# Nanobody replacements against Leptospira FlgN

A lysine stood out on the mostly helical site of the target, the Leptospira flagellar protein FlgN, where it paired with aspartates of the starting nanobody. All structures and binding effects here were computed, and none was measured.

Target sequence: MSILPSKHLNSMEDKLASLYQGKLSLLDELISLQKRQLEVLGFGDGEGAAKLESKNSDLVEKMRSLDRKIAQLEESAPQSLNIIRLSDEMFQKLEESRELNSKVGDKMEEILHEYRKELNQVQVKIQLKKFLTHRKQDWKTGTC

Starting nanobody: EVQLVESGGGLVQAGGSLRLSCVASGIDVSDNDMAWYRQPPGNERDWVATIVDDVTSYADSVKGRFTVSRDNAKNTLYLQMNSLEPEDTATYYCWDMDNDIWGQGTLVTVSS

Predicted complex (target, then binder):
């Protein structure tokens, strides 16, 4: 009984597959968060997207820890069909994440541009309001 | 000699919770990369969760419901299983990845 699960496994291949599955799980979480970032950016919520970016950074750090272990095993682990399949899936998800990250960056820059534009408009309105109030006071005192 | 003994399995209704324990001897669970696997009846063994250098990761089917943790004082790896579904029915195994040692398994049955 104690050997049944391990009897059908290549120890080094199984360790690598387990680490790949772990990294795939973290990549799926990252992609899910990046898609959520794009969604909130579609509503103009730059602050919400920034909070999600902190979670993305935590996931990247976790993946780096796995990558160190993966690199050690990949040097000597044989390539099996299962390992090739998992590696291909990881590559595809990495490319998807890179594309999503680029879209998030572009949208964030767009949002920041609109914020700066709106701030400038508010500042102009404040100055105009001050100007009109001053003219109104001058009119009341007869200095116009 | 390294030994892993799982416990905590049993019959539980859907929506219920169980905590599985994997008590280790001959190693410190804090020093080793560990994993949980499960084998549903009549099916292949499936990855459930891994803990590597305190980084935990989970299969999509259990993410958000299952949590891996360690208690170093008791030299025990835990799998907390919440919101159990009939599809979670399986024999659960813990695995010491560094020494390539598996436990004997503990059966979890989730009834609808």
């Amino acid at each position: 009984m104690s050997i049944l699960p391990s009897k059908h496994l290549n120890s080094m291949e199984d360790k690598l597959a387990s680490l790949y599955q772990g990294k795939l799980s973290l990549l799926d979480e990252l992609i899910s968060l990046q898609k959520r970032q794009l969604e909130v950016l579609g509503f103009g919520d730059g602050e919400g997207a920034a909070k999600l970016e902190s979670k993305n950074s935590d996931l990247v750090e976790k993946m780096r820890s796995l990558d160190r272990k993966i690199a050690q095993l990949e040097e000597s682990a044989p390539q099996s069909l299962n390992i090739i399949r998992l590696s291909d899936e990881m590559f595809q998800k990495l490319e998807e994440s890179r594309e999503l990250n680029s879209k998030v960056g572009d949208k964030m820059e767009e949002i920041l541009h609109e914020y700066r534009k709106e701030l400038n408009q508010v500042q102009v309105k404040i100055q105009l309001k001050k100007f009109l109030t001053h003219r109104k006071q001058d009119w009341k005192t007869g200095t116009c | 000699e390294v030994q892993l003994v799982e416990s905590g399995g049993g019959l539980v209704q859907a929506g219920g919770s169980l905590r599985l324990s994997c008590v280790a001897s001959g190693i410190d669970v804090s020093d080793n990369d560990m994993a949980w696997y499960r084998q549903p009846p009549g099916n292949e063994r499936d990855w459930v969760a891994t803990i590597v250098d305190d980084v935990t990761s989970y299969a999509d089917s259990v993410k958000g419901r299952f949590t891996v943790s360690r208690d170093n004082a008791k030299n025990t790896l835990y799998l907390q299983m919440n919101s159990l579904e009939p599809e979670d029915t399986a024999t659960y195994y813990c695995w010491d990845m560094d020494n390539d040692i598996w436990g004997q398994g503990t059966l979890v049955t989730v009834s609808s």

Numbering runs sequentially along each chain, without an antibody scheme. The lysine was the target's Lys69, and the starting nanobody served as the initial best design so far.

## Leucine in place of Met97

With leucine at this CDR3 position, the binder was predicted to fall far short of the starting design. Methionine had rested against the target's Leu19, its backbone hydrogen-bonded to Lys15. The candidate could not be placed reliably, perhaps because branched leucine fitted less well than flexible methionine.

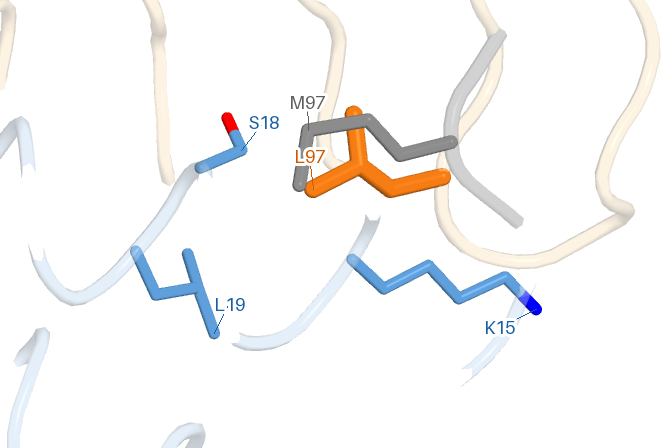
Leucine (orange) in place of Met97 (gray), with target residues Lys15, Ser18 and Leu19 (blue). Dashes in these pictures mark polar contacts in a single prediction; only those that persist from model to model count as bonds in the text.

## Glutamine in place of Asp33, asparagine in place of Asp53

For predicted binding, these replacements in CDR1 and CDR2 were detrimental. Each aspartate had formed a salt bridge with the target's Lys69, whereas the neutral amides only grazed the target. The binder also shifted, and neither replacement could be blamed alone.

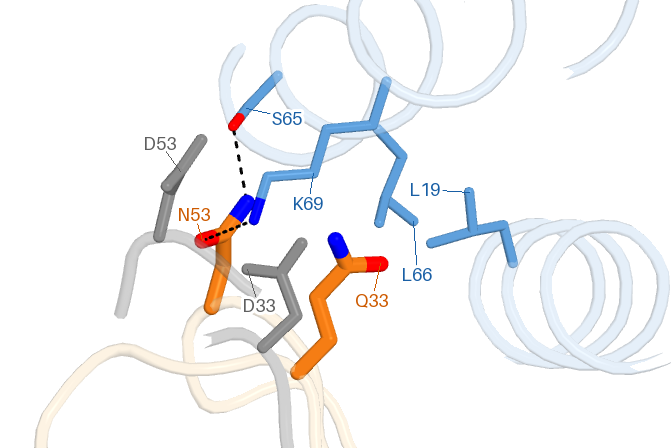
Glutamine and asparagine in place of Asp33 and Asp53, with target residues Leu19, Ser65, Leu66 and Lys69.

## Asparagine in place of Val55

Asparagine here in CDR2 brought a large loss of predicted affinity. Valine had leaned on the target's Lys62, and the candidate found no dependable pose. A polar amide may have been a poor partner for the lysine's hydrocarbon stem.

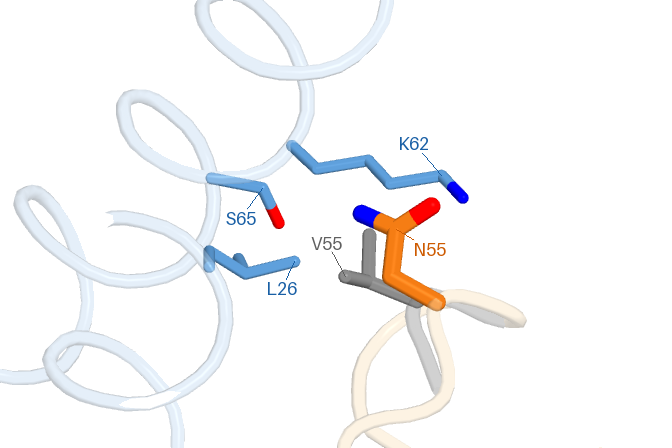
Asparagine in place of Val55, with target residues Leu26, Lys62 and Ser65.

## Glutamate in place of Ser57

With glutamate installed in CDR2, the binder was expected to be far inferior. Serine had lain against the target's Gly22, and the candidate's placement was uncertain. Glycine lets a partner approach a helix closely, probably leaving little room for a charged group.

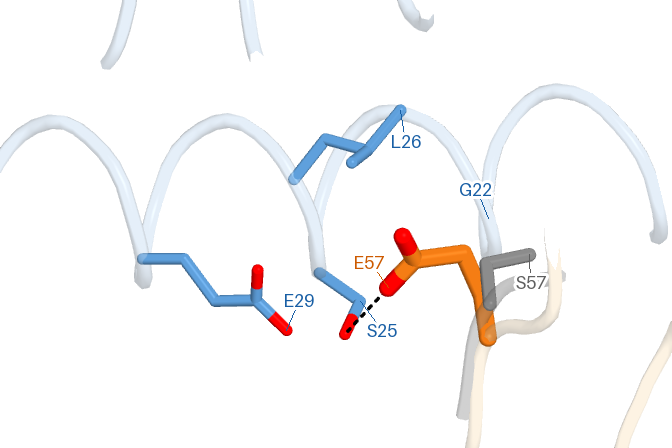
Glutamate in place of Ser57, with target residues Gly22, Ser25, Leu26 and Glu29.

## Histidine in place of Asp53

Histidine in this CDR2 position made a much worse predicted binder, with no trustworthy pose. It removed the carboxylate that had paired with the target's Lys69, though the ring's bulk may also have mattered.

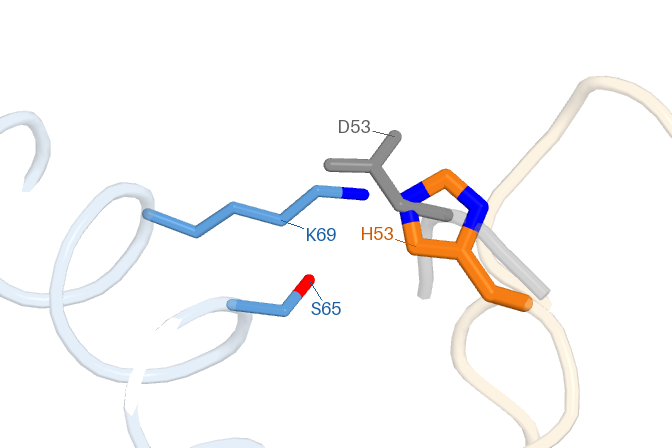
Histidine in place of Asp53, with target residues Ser65 and Lys69.

## Tryptophan in place of Val55

Carrying tryptophan, the binder appeared in the model to trail the best design so far badly. Valine's contact with the target's Lys62 gave way to an unresolved pose. Together with the asparagine result, this suggested a need for something both compact and nonpolar.

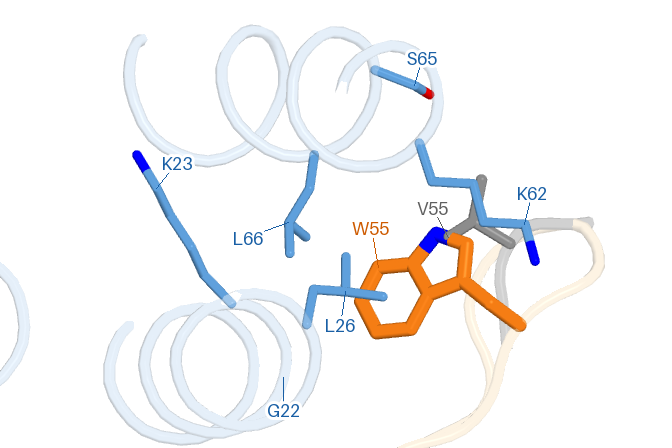
Tryptophan in place of Val55, with target residues including Leu26, Lys62 and Leu66.

## Aspartate in place of Ser57

Aspartate was strongly detrimental to computed binding. Serine had fitted against the target's Gly22, but the shorter acid, like glutamate, yielded no credible complex. Crowding or repulsion from the target's nearby Glu29 could explain both results.

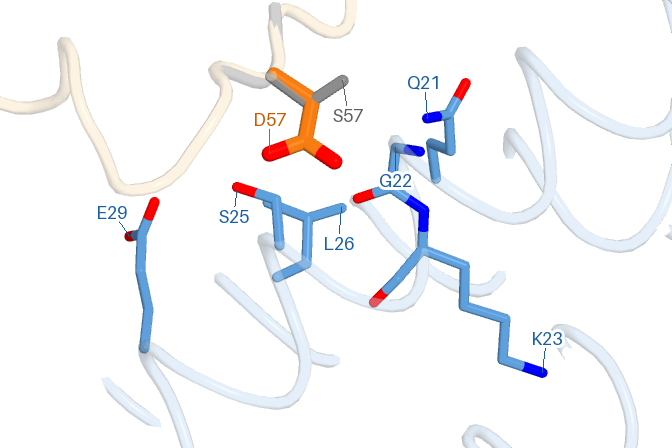
Aspartate in place of Ser57, laid onto the earlier design's pose, with target residues including Gly22, Ser25 and Glu29.

## Arginine in place of Thr50, serine in place of Asp98

This pair led to a steep drop in predicted affinity and left the pose undetermined. Thr50 in CDR2 had hydrogen-bonded to the target's Ser18, while Asp98 in CDR3 had only brushed its Lys15. Arginine may have been too long for the space, but the effects could not be separated.

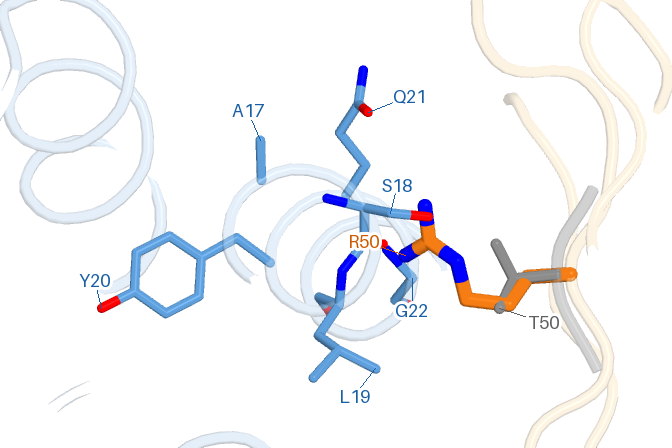
Arginine in place of Thr50, laid onto the earlier design's pose, with target residues including Ser18 and Leu19.

## Threonine in place of Asp33

With threonine installed in CDR1, the binder was expected to be superior, and it became the best design so far. Threonine only skimmed the target's Leu19 and Lys69, and both Asp33's and Asp53's salt bridges to that lysine disappeared. However, the binder's framework residues Tyr37 and Trp47 gained contact with the target's Ser18, Trp47 through a hydrogen bond. Better seating may have outweighed the lost charge pairs, which were evidently dispensable.

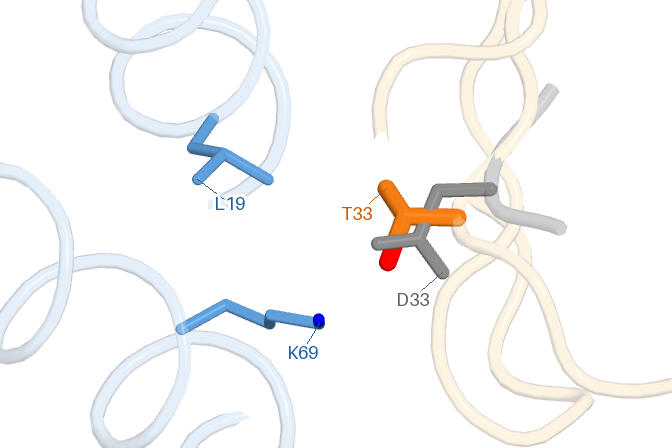
Threonine in place of Asp33, with target residues Leu19 and Lys69.

## Threonine in place of Asp28

This CDR1 replacement, added to the Thr33 design, gave a much worse predicted binder. Neither side chain touched the target consistently. The binder's Val52 lost contact with the target's Ser65, but that hardly explained so large a drop.

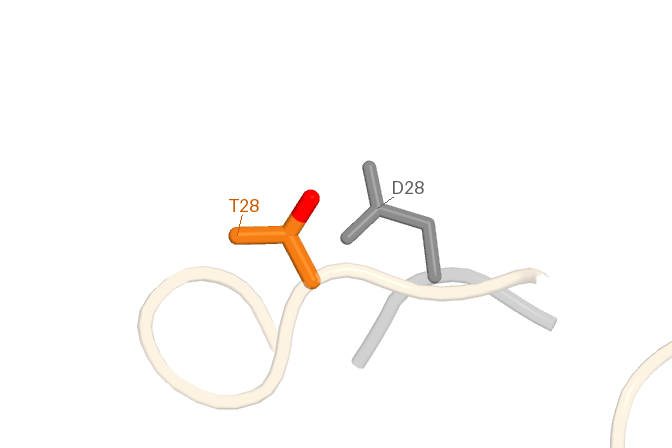
Threonine in place of Asp28, with no target residue close enough to be drawn.

## Serine in place of Asp100

With serine here in CDR3, the binder was predicted to outbind the best design so far, and the replacement was kept alongside Thr33. Aspartate had hydrogen-bonded to the target's Ser11 and rested on Lys15. Serine instead hydrogen-bonded to Lys15 and, through its backbone, to Asn10.

The binder's Trp95 also reached the target's Leu9 and Asn10, while Tyr37 took over Trp47's hydrogen bond to Ser18. A neutral polar residue seemed to suit this end of the helix.

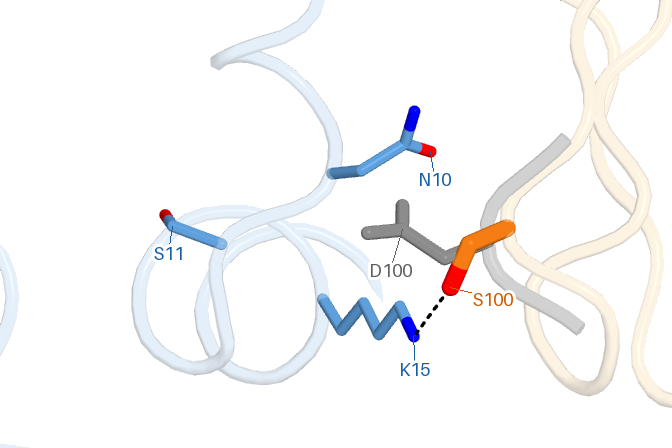
Serine in place of Asp100, with target residues Asn10, Ser11 and Lys15.

## Glutamate in place of Tyr58

In terms of modelled binding, glutamate at this CDR2 position was highly detrimental. The backbone hydrogen bond to the target's Ser25 survived, but the binder's Thr50, Val55 and Trp95 lost contacts with Ser18, Leu66 and Asp14, respectively. The tyrosine ring may have supported the binding face indirectly.

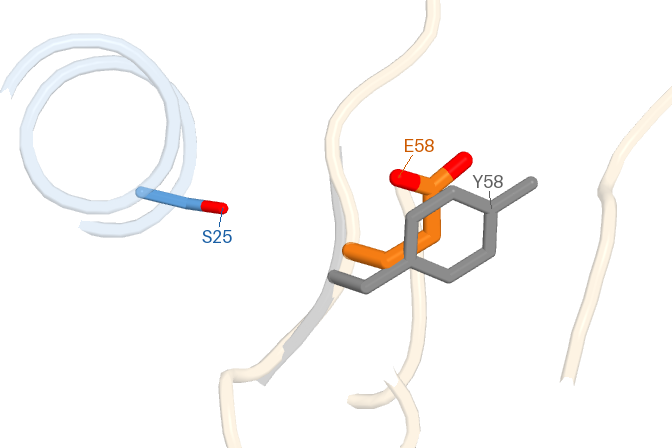
Glutamate in place of Tyr58, with target residue Ser25.

## Isoleucine in place of Thr50, asparagine in place of Ser100

Together these produced a gain in predicted affinity, and both were carried forward with Thr33. Isoleucine traded threonine's hydrogen bond to the target's Ser18 for packing against Ser18 and Leu19. Asparagine gave up serine's hydrogen bonds and simply lay against the target's Lys15, while the binder's Trp47 regained its bond to Ser18. Nonpolar cover for Leu19 plausibly helped, though neither replacement was tested alone.

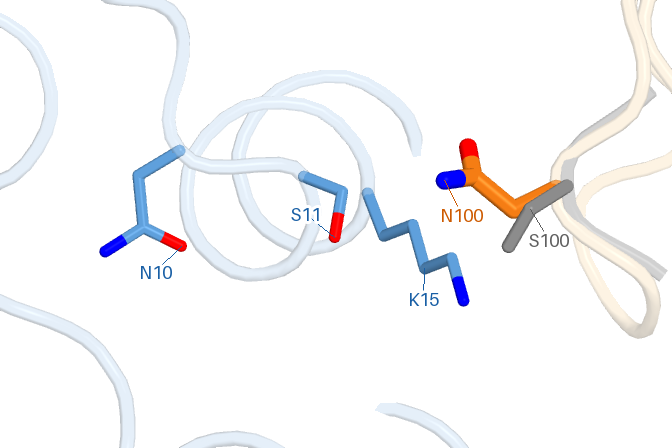
Asparagine in place of Ser100, with target residues Asn10, Ser11 and Lys15.

## Methionine in place of Ile50

With methionine installed, the binder was expected to be inferior. It covered the target's Ser18 and Leu19 as isoleucine had, and the binder's Tyr37 again replaced Trp47 in bonding to Ser18. However, the binder's Ser57 lost a hydrogen bond to the backbone of Gly22, and its Lys63 lost a salt bridge to Glu29. The longer side chain may have disturbed the fit along the helix.

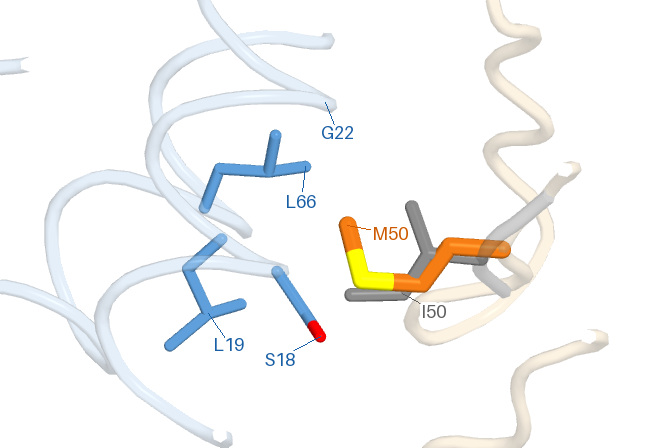
Methionine in place of Ile50, with target residues Ser18, Leu19, Gly22 and Leu66.

## Lysine in place of Ala35

Lysine at this CDR1 position made a worse predicted binder. Alanine had scarcely reached the target's Ser18, whereas lysine pressed against it and formed a hydrogen bond. The binder's Trp47 lost both kinds of contact with that serine, suggesting that lysine had displaced a better partner.

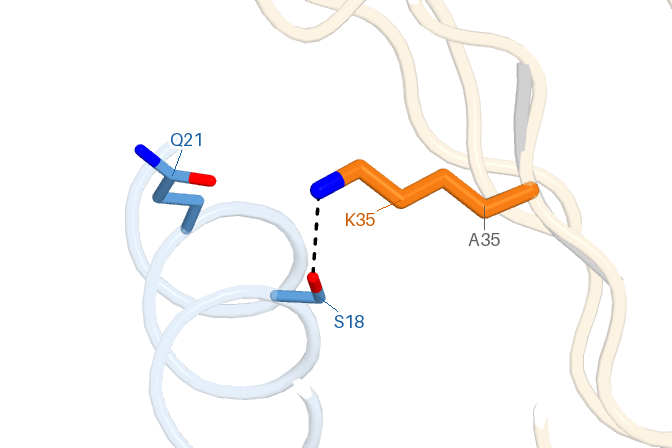
Lysine in place of Ala35, with target residues Ser18 and Gln21.

## Tryptophan in place of Asp98

With tryptophan here in CDR3, the binder was predicted to lag far behind the best design so far. By this stage, Asp98 had formed a salt bridge with the target's Lys69. Tryptophan only glanced off the target's Lys15 and Gln72, and the binder's neighbouring Met97 lost its backbone bond to Lys15 and its packing on Ser18. Lost charge and a disturbed loop probably both contributed.

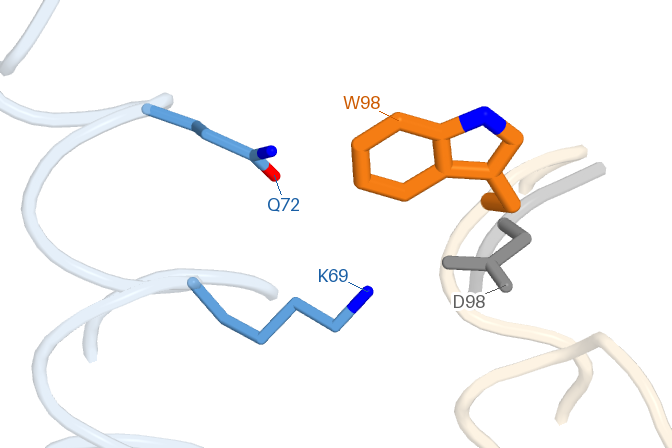
Tryptophan in place of Asp98, with target residues Lys69 and Gln72.

## What the target wants from a binder

The best design overall carried Thr33, Ile50 and Asn100. It was predicted to bind far better than the start, with a confidently modelled interface.

Final nanobody: EVQLVESGGGLVQAGGSLRLSCVASGIDVSDNTMAWYRQPPGNERDWVAIIVDDVTSYADSVKGRFTVSRDNAKNTLYLQMNSLEPEDTATYYCWDMDNNIWGQGTLVTVSS

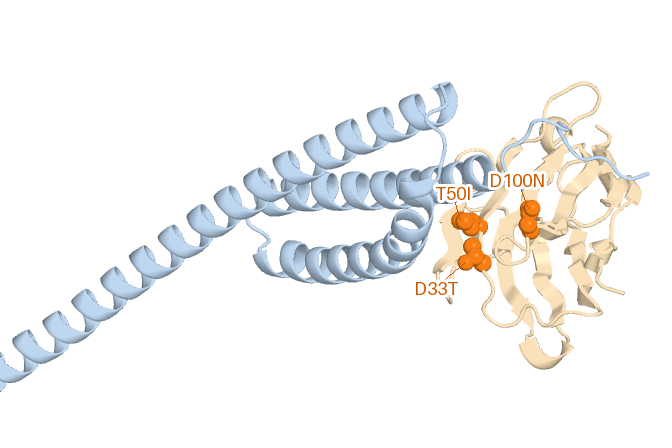
The whole final complex, with the target pale blue, the binder pale orange and side chains that differ from the start as orange spheres.

The predictions favored a close fit along the target's helix from Asp14 to Glu29. The binder's aromatic Trp47 and branched, nonpolar Ile50 covered the target's Ser18 and Leu19, with small Ala35 leaving room. Its Trp95, flexible Met97 and a neutral polar residue at 100 gathered around the target's Lys15, while small, uncharged Ser57 faced Gly22. Compact, nonpolar Val52 and Val55 met the target's second helix around Leu66.

Charge pairs remained between the binder's Lys63 and the target's Glu29, and between its Asp98 and the target's Lys69. The predictions also favored threonine at binder position 33 and keeping Asp28, Asp53 and Tyr58, for less direct reasons. They argued against acids at 57, polar or bulky residues at 55, long side chains at 35 and 50, leucine at 97 and tryptophan at 98.